# Designing an antibody Fv against a bacterial NIPSNAP family protein

This site asks a binder to satisfy opposite charges at close quarters. Arginines lie near acidic side chains on a surface of helices, strands and a loop, with nonpolar patches in between, so a charge that suits one spot can be repelled by the next.

The target was a bacterial NIPSNAP family protein: MLIDIRIYQCKSGMREEFFELYEKYGRGPQTRILGKPYSFVKSIEDPNEFILMWSYEDLADREAKRALMWDDPDWQEYVKHSKALGAVVSQYNKLVETV

The starting antibody Fv was: VH: EVQLQQSGPELVKPGASVKMSCKASGYDDDDYSMHWVKQKPGQGLEWIGYIDTGSTLIKYNEKFKGKATLTSDKSSSTAYMELSSLTSEDSAVYYCAREPPMKYWGQGTLVTVSA VL: DIVMTQSPATLSVTPGDRVSLSCRASQSIKDYVHWYRQKSHESPRLLIKYANYLESGIPSRFSGSGSGSDFTLSINSVEPEDVGVYYCQNSRDTPLTFGSGTKLEIK

Here is the predicted structure of the unmutated complex.
């Protein structure tokens, strides 16, 4: 099983405002296409950091599902709102396999 | 509109190195893999490898390990490929393309290795 | 490495003909196969994704079929603009190999 561990940094004070936007526009289309997140957590040490994890069969499965997500009109609508809010300033990820 | 703009053609001598670029624009996802493809004149497509711009995972076709080096600069949305120890066998058009299904392709960079 | 074997190497046709291009993978790749057309002096263009999904903006005369290791691209009525080289590509496992291509020509 492949896990995509995504670490996001928000502007100071904007993490919870981002969570509200994601709940409204992003969670629906994303979970419909990717399934239930492996985990969705917020950092204790950094109040502007959160981590969202997705599971896939393998790299090919991840590529296929992400292609469907980026073609989805509801996902595209969320992206417009997310860009306008500007809460997320950076992200990086690690691709890992279960042992 | 997503566009992949590649650097211009290169005329180089055997034994030299060349570094080409592929700049992505018009796409809001900064977590994608950029793939590189070689095509010698009158020949087919040969997959070189990819770099994932988010995780920085790199995969090479074993044939190109040591020949090609893939890097990226996330802040400028630009991927790079360096070809080393050039020979006439390296004369080709080199494409960048987004991950499969490869909907978005660069226009190609012509590399000519001439004595 | 997964080898993608395309046949025929060259196909000479008359406009209006129905044609089928074959692509065989050396092992099962499920439906992780894509088809491209390359016209002279152009970048490849995606036609069919995941064996049988038509890419947006591609004419409906193009279709894809197959699963596992045997795949087919069909053009139900060839037009002069369809001249070019057609490639299949494995995206199941690296290296993401292309077939050697099928050149489509007008007689």

All structures were modelled, and all effects on binding were computed from those models rather than measured. Residues are numbered sequentially along each chain, not by an antibody scheme. Each mutant was built from, and compared with, the current lead, meaning the best design up to that point.

## The heavy-chain loops at target R6, R62, R66 and E63

Carrying heavy-chain G54D, the Fv was predicted to bind far more weakly than the starting design. The CDR-H2 glycine had only grazed target N93, and the mutant could not be placed reliably. Heavy-chain D31 already paired with target R6, R62 and R66, so another acid may have crowded that region.

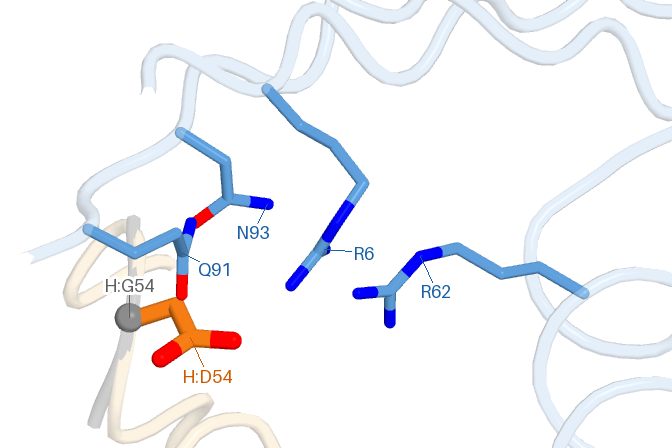
Heavy-chain G54D near target R6, R62, Q91 and N93, with the old side chain gray, the new one orange and the target's residues blue. Here and below, any dashes link polar atoms that lie close in one sampled model; the text counts only contacts that most of the models share.

With heavy-chain E99G, predicted affinity rose sharply, making this mutant the current lead. The CDR-H3 glutamate had brushed target E63, whereas glycine made no lasting contact. Removing a bulky acid from beside another acid probably helped, even though heavy-chain D28 stopped packing against target K83.

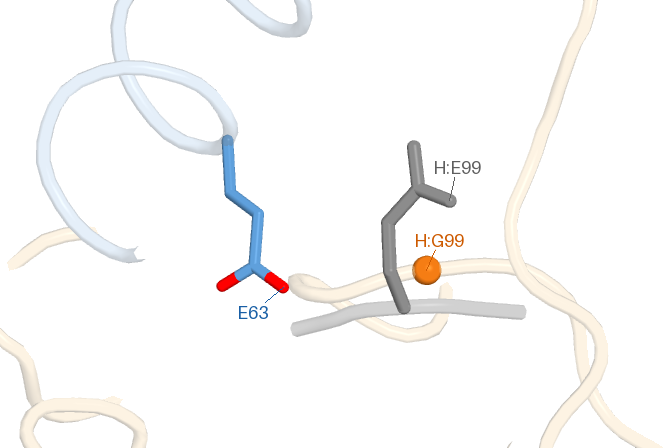
Heavy-chain E99G beside target E63.

Swapping in heavy-chain D31N, Y50Q and S55E left a far weaker predicted binder. In CDR-H1, N31 traded salt bridges to target R6, R62 and R66 for hydrogen bonds to R6 and N93. In CDR-H2, E55 gave up the serine's hold on target N93 and L95, Q50 remained marginal, and D52 lost its bridge to target R62. Lost charge pairing was a plausible cause, though no mutation was isolated.

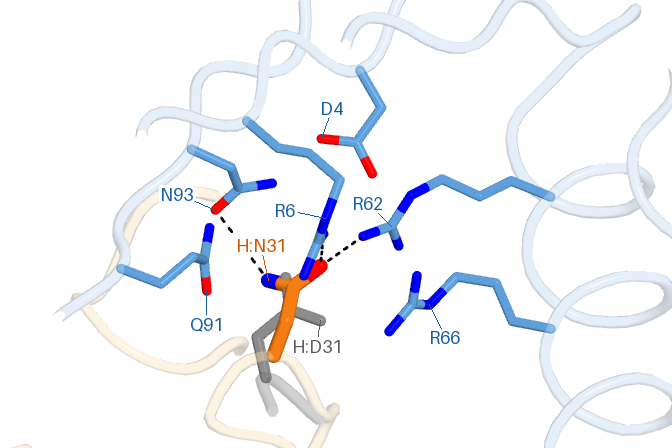
Heavy-chain D31N among target D4, R6, R62, R66, Q91 and N93.

Carrying heavy-chain D31Q alone, the Fv was predicted to be a weaker binder than the current lead. A hydrogen bond to target N93 replaced the arginine salt bridges. The cluster apparently needed a negative charge, even one placed near target D4.

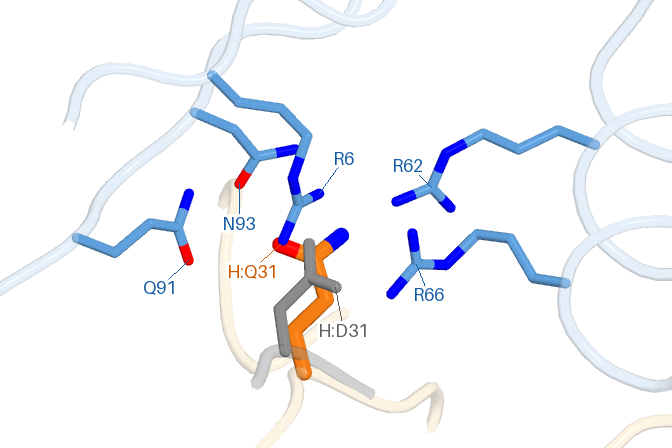
Heavy-chain D31Q with target R6, R62, R66, Q91 and N93.

With heavy-chain S33T and P100A plus light-chain K30R, predicted affinity rose, and all were carried forward. The CDR-L1 arginine bridged to target E57, which the lysine had only skimmed. Heavy-chain T33 edged up to target E63, and A100 packed against it as proline had. Elsewhere, heavy-chain D30 gained a hydrogen bond to target Y8, while D28 lost target V79 and K83. Credit could not be divided among the mutations.

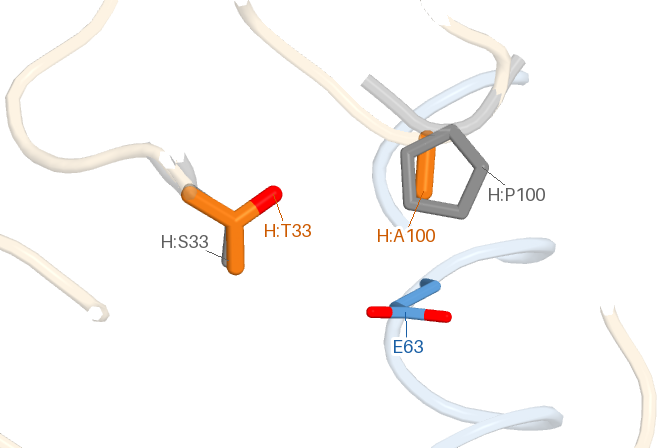
Heavy-chain P100A and S33T around target E63.

Swapping in heavy-chain D31E weakened predicted binding. Glutamate kept the bridges to target R6 and R62 and hydrogen-bonded to N93, but missed R66 and approached the acidic D4. Side-chain length therefore seemed to matter as well as charge.

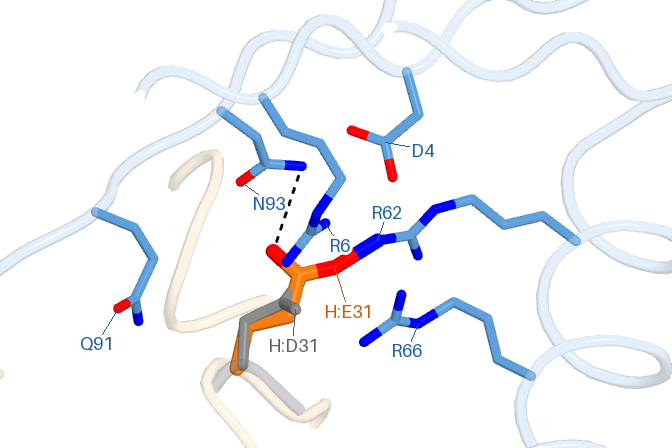
Heavy-chain D31E among target D4, R6, R62, R66, Q91 and N93.

Carrying heavy-chain D29L, D31Q and G54D plus light-chain Y53K, the Fv was predicted to bind more strongly and became the current lead. The pose shifted, and heavy-chain D54 took over target R6, R62 and R66, also packing on R66 and hydrogen-bonding to Q91 and N93, despite lying near D4. Heavy-chain Q31 now rested on target W70, which position 29 left, and light-chain K53 made no steady contact.

Heavy-chain D30 exchanged its bridges to target R6 and R66 and its bond to Y8 for a backbone hydrogen bond to R66. Heavy-chain D28 regained target K83, and heavy-chain Y32 packed on target A67. G54D and D31Q had each lowered predicted affinity alone in earlier leads. This suggested that the cluster suited an aspartate from either position but not both, although the other mutations may have contributed.

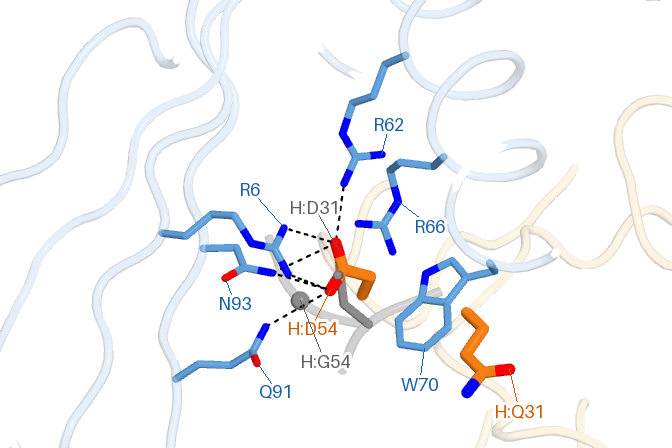
Heavy-chain G54D and D31Q with target R6, R62, R66, W70, Q91 and N93.

## The helix from target L59 to D71 and its neighbors

With heavy-chain K59L plus light-chain R92K and L96H, predicted affinity rose, and this mutant became the current lead. The new CDR-H2 leucine packed against target L59, which lysine had hardly reached, and heavy-chain L57 added contact with target L95. In CDR-L3, K92 preserved the bridge to target D58, while H96 grazed E63. Better nonpolar packing may have outweighed a lost backbone hydrogen bond from heavy-chain A100 to target E63.

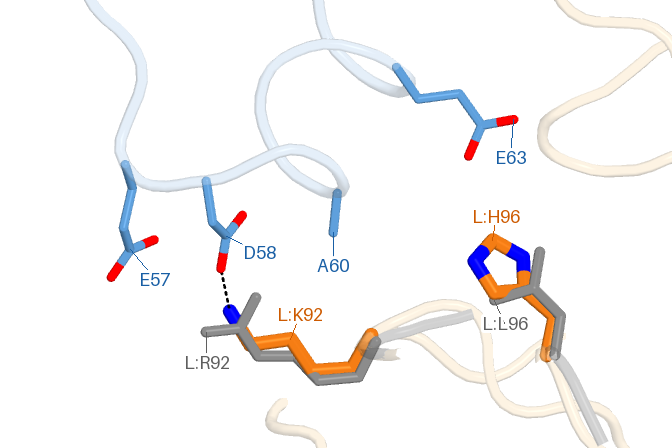
Light-chain R92K and L96H with target E57, D58, A60 and E63.

Swapping in heavy-chain D30T, Y32P and G99Q left a far weaker predicted binder. Proline still met target W70 but lacked the tyrosine's packing on A67 and hydrogen bond to D71. Heavy-chain T30 lost the backbone bond to target R66, and Q99 only brushed target D71. The pose shifted, parting heavy-chain T33 from target E63 and heavy-chain D28 from target K83, and new contacts elsewhere apparently did not compensate.

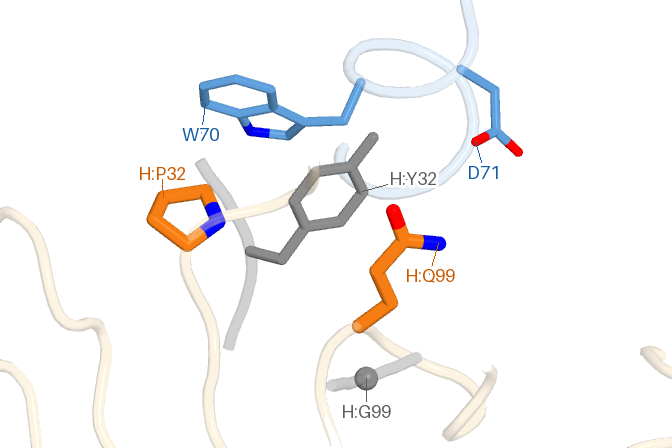
Heavy-chain Y32P and G99Q near target W70 and D71, with the old binder laid onto the new pose.

Carrying heavy-chain D28E, Y50N and G99E, the Fv was expected to bind more weakly than the current lead. Heavy-chain E28 no longer bridged to target K83, and N50 lost the tyrosine's faint contacts with target L59 and E63. The restored E99 sat near target D71, again pairing like charges, and heavy-chain T33 let go of target E63.

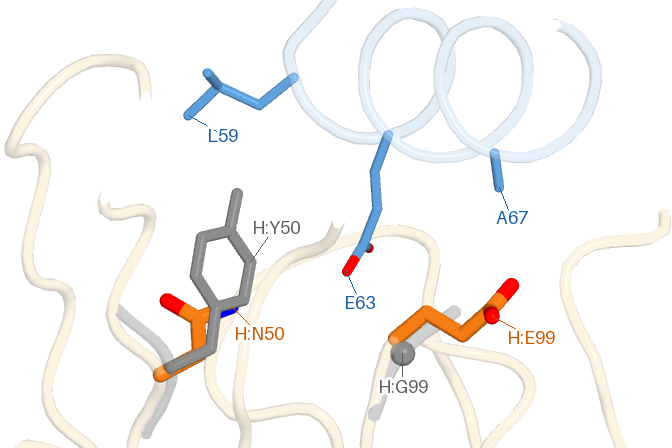
Heavy-chain G99E and Y50N with target L59, E63 and A67.

With heavy-chain D52S plus light-chain R30P and Y50N, predicted affinity fell sharply. Each mutation removed an interaction: the heavy-chain bridge to target R62, the CDR-L1 bridge to target E57, and the CDR-L2 ring's packing on target A64. Their separate costs remained unknown.

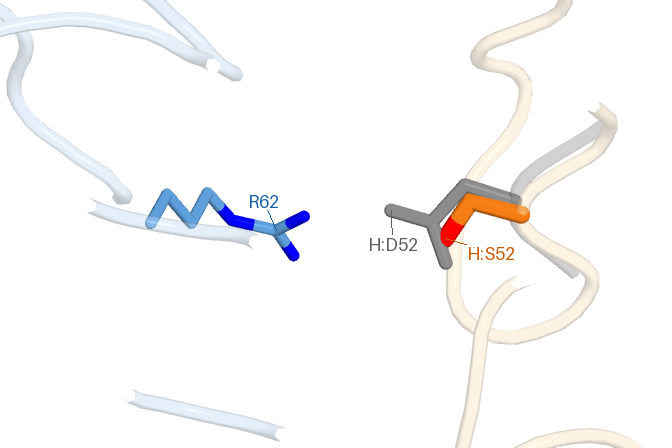
Heavy-chain D52S beside target R62.

Swapping in heavy-chain T33K and L57Y plus light-chain Y32K greatly weakened predicted binding. Heavy-chain K33 formed a salt bridge with target E63, and light-chain K32 still packed on target A60. However, heavy-chain Y57 lost the leucine's packing on target L59 and L95, perhaps because the ring fitted that patch poorly. Heavy-chain L59 also left its target partner.

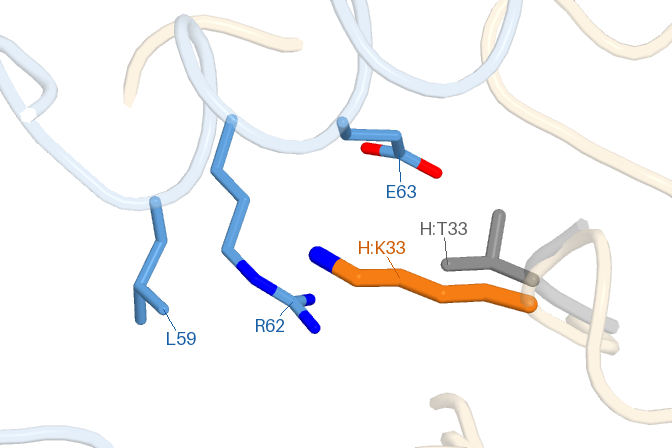
Heavy-chain T33K with target L59, R62 and E63.

Carrying heavy-chain G99R, the Fv was predicted to bind more weakly, although arginine packed on target A67 and bridged to D71. Heavy-chain T33, D54 and L59 lost packing on target E63, R66 and L59, respectively. Since glutamate had also fared worse than glycine, bulk of either charge seemed unwelcome here.

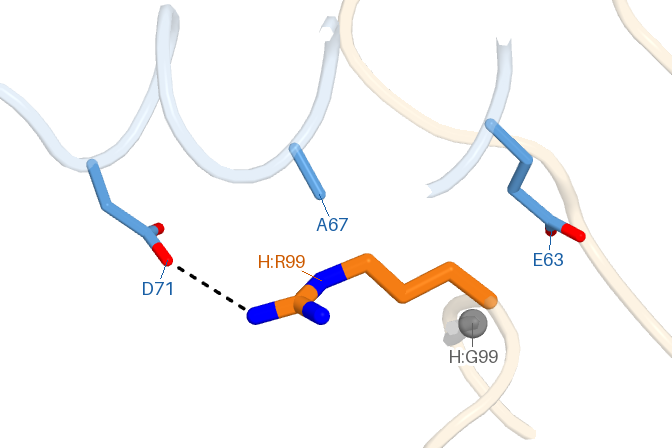
Heavy-chain G99R with target E63, A67 and D71.

With heavy-chain T33S and S55K plus light-chain R30D, predicted affinity dropped steeply. Heavy-chain S33 preserved the threonine's contacts with target E63, but K55 lost target L95. Light-chain D30 faced target E57 with a like charge in place of a salt bridge. These last two changes were the likelier causes.

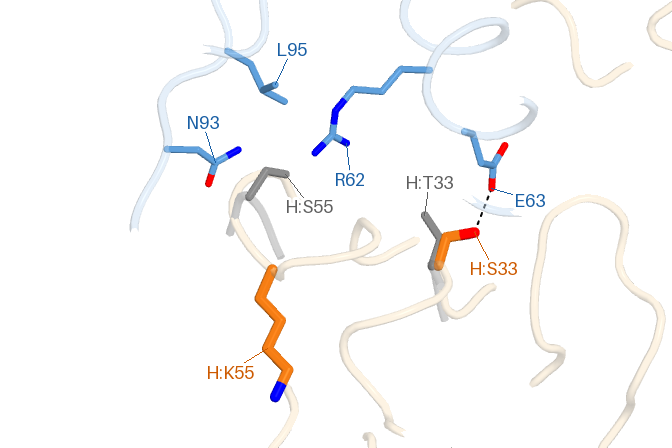
Heavy-chain T33S and S55K with target R62, E63, N93 and L95.

Swapping in heavy-chain T33K plus light-chain Y32E and Y50F left a far weaker predicted binder. Heavy-chain K33 again bridged to target E63, this time lying close to the positive R62. Light-chain E32 nearly lost target A60, whereas F50 kept the packing on target A64. Both mutants carrying T33K fared poorly, but neither isolated it.

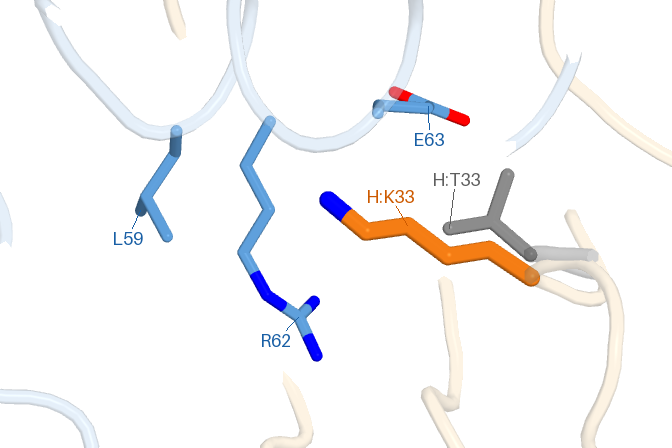
Heavy-chain T33K near target L59, R62 and E63.

Carrying heavy-chain G99A, the Fv was predicted to bind about as well as the current lead, which was retained. Alanine grazed target E63 just as glycine had, suggesting room for a methyl group. Heavy-chain L59 came away from target L59 at no evident cost, so that contact alone probably explained little in other mutants.

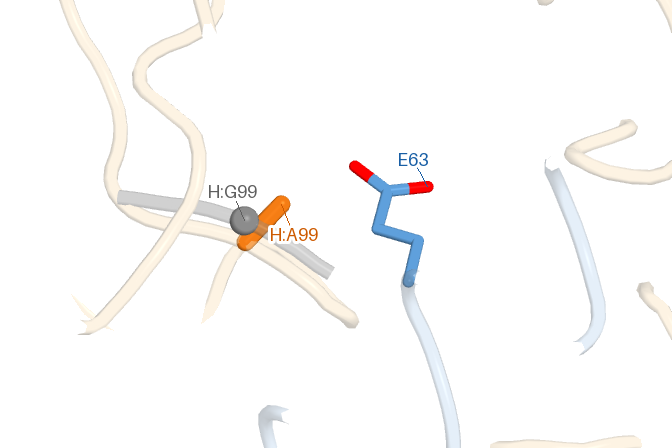
Heavy-chain G99A beside target E63.

With heavy-chain L57G and G99M plus light-chain R30K and Y32D, predicted affinity fell sharply. No reliable pose emerged, so no new contacts could explain the result. The replaced side chains had engaged target L59, L95, E57 and A60, and methionine added bulk at heavy-chain position 99.

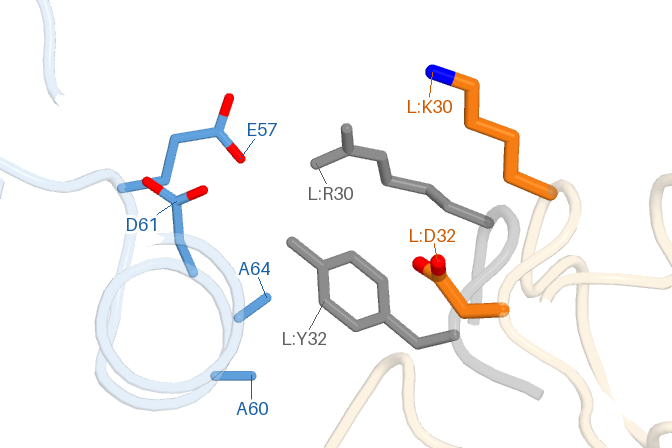
Light-chain Y32D and R30K near target E57, A60, D61 and A64.

Swapping in heavy-chain D28R, G99S and A100R weakened predicted binding. Heavy-chain R100 bridged to target E63 and packed across A60, E63 and A64, while S99 stayed marginal. Heavy-chain R28 forfeited the bridge to target K83, and D54 stopped packing on target R66. Those losses may have outweighed the added contacts.

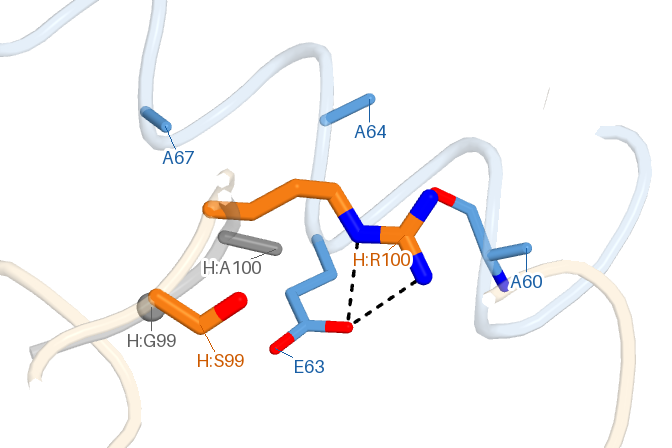
Heavy-chain A100R and G99S with target A60, E63, A64 and A67.

## The whole interface

The best design was the lead established by heavy-chain K59L with light-chain R92K and L96H. It had a confidently modelled interface and was predicted to bind far more strongly than the start. From earlier leads it retained heavy-chain D29L, D31Q, S33T, G54D, E99G and P100A, and light-chain K30R and Y53K.

Its sequence was: VH: EVQLQQSGPELVKPGASVKMSCKASGYDLDQYTMHWVKQKPGQGLEWIGYIDTDSTLILYNEKFKGKATLTSDKSSSTAYMELSSLTSEDSAVYYCARGAPMKYWGQGTLVTVSA VL: DIVMTQSPATLSVTPGDRVSLSCRASQSIRDYVHWYRQKSHESPRLLIKYANKLESGIPSRFSGSGSGSDFTLSINSVEPEDVGVYYCQNSKDTPHTFGSGTKLEIK

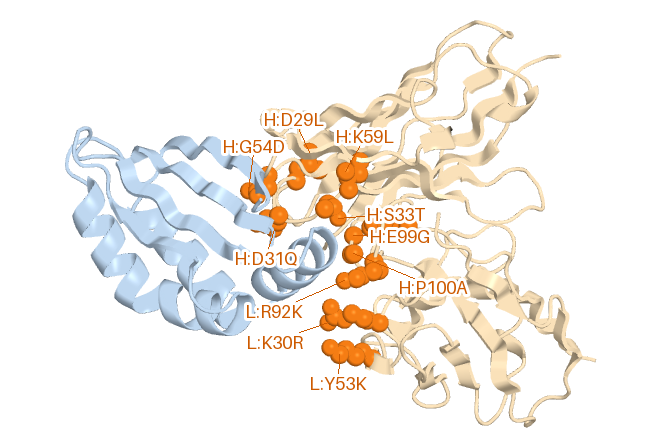
The final complex, with the target pale blue, the binder pale orange and side chains that differ from the start as orange spheres.

## What the target wants from a binder

The predictions favored an aspartate reaching target R6, R62 and R66, supplied by heavy-chain D54 with neutral Q31 and supported by D52 at target R62. Around it, they favored complementary charges: heavy-chain D28 at target K83, light-chain R30 at target E57 and light-chain K92 at target D58.

The favored packing placed heavy-chain leucines 57 and 59 on the target L59 and L95 patch, with heavy-chain S55 alongside. Tyrosines covered the helix, heavy-chain Y32 at target A67, W70 and D71, and light-chain Y32 and Y50 at target A60 and A64. Target E63 suited hydrogen bonds from heavy-chain T33 and H35, with A100 packed beside it. Many of these preferences came from combined mutations and remained tentative.

Heavy-chain position 99 did best with glycine or alanine. The predictions argued against long side chains there, against leaving the arginine cluster without an aspartate, and against an acid facing target E57. A new salt bridge did not by itself raise predicted affinity when neighboring packing was lost.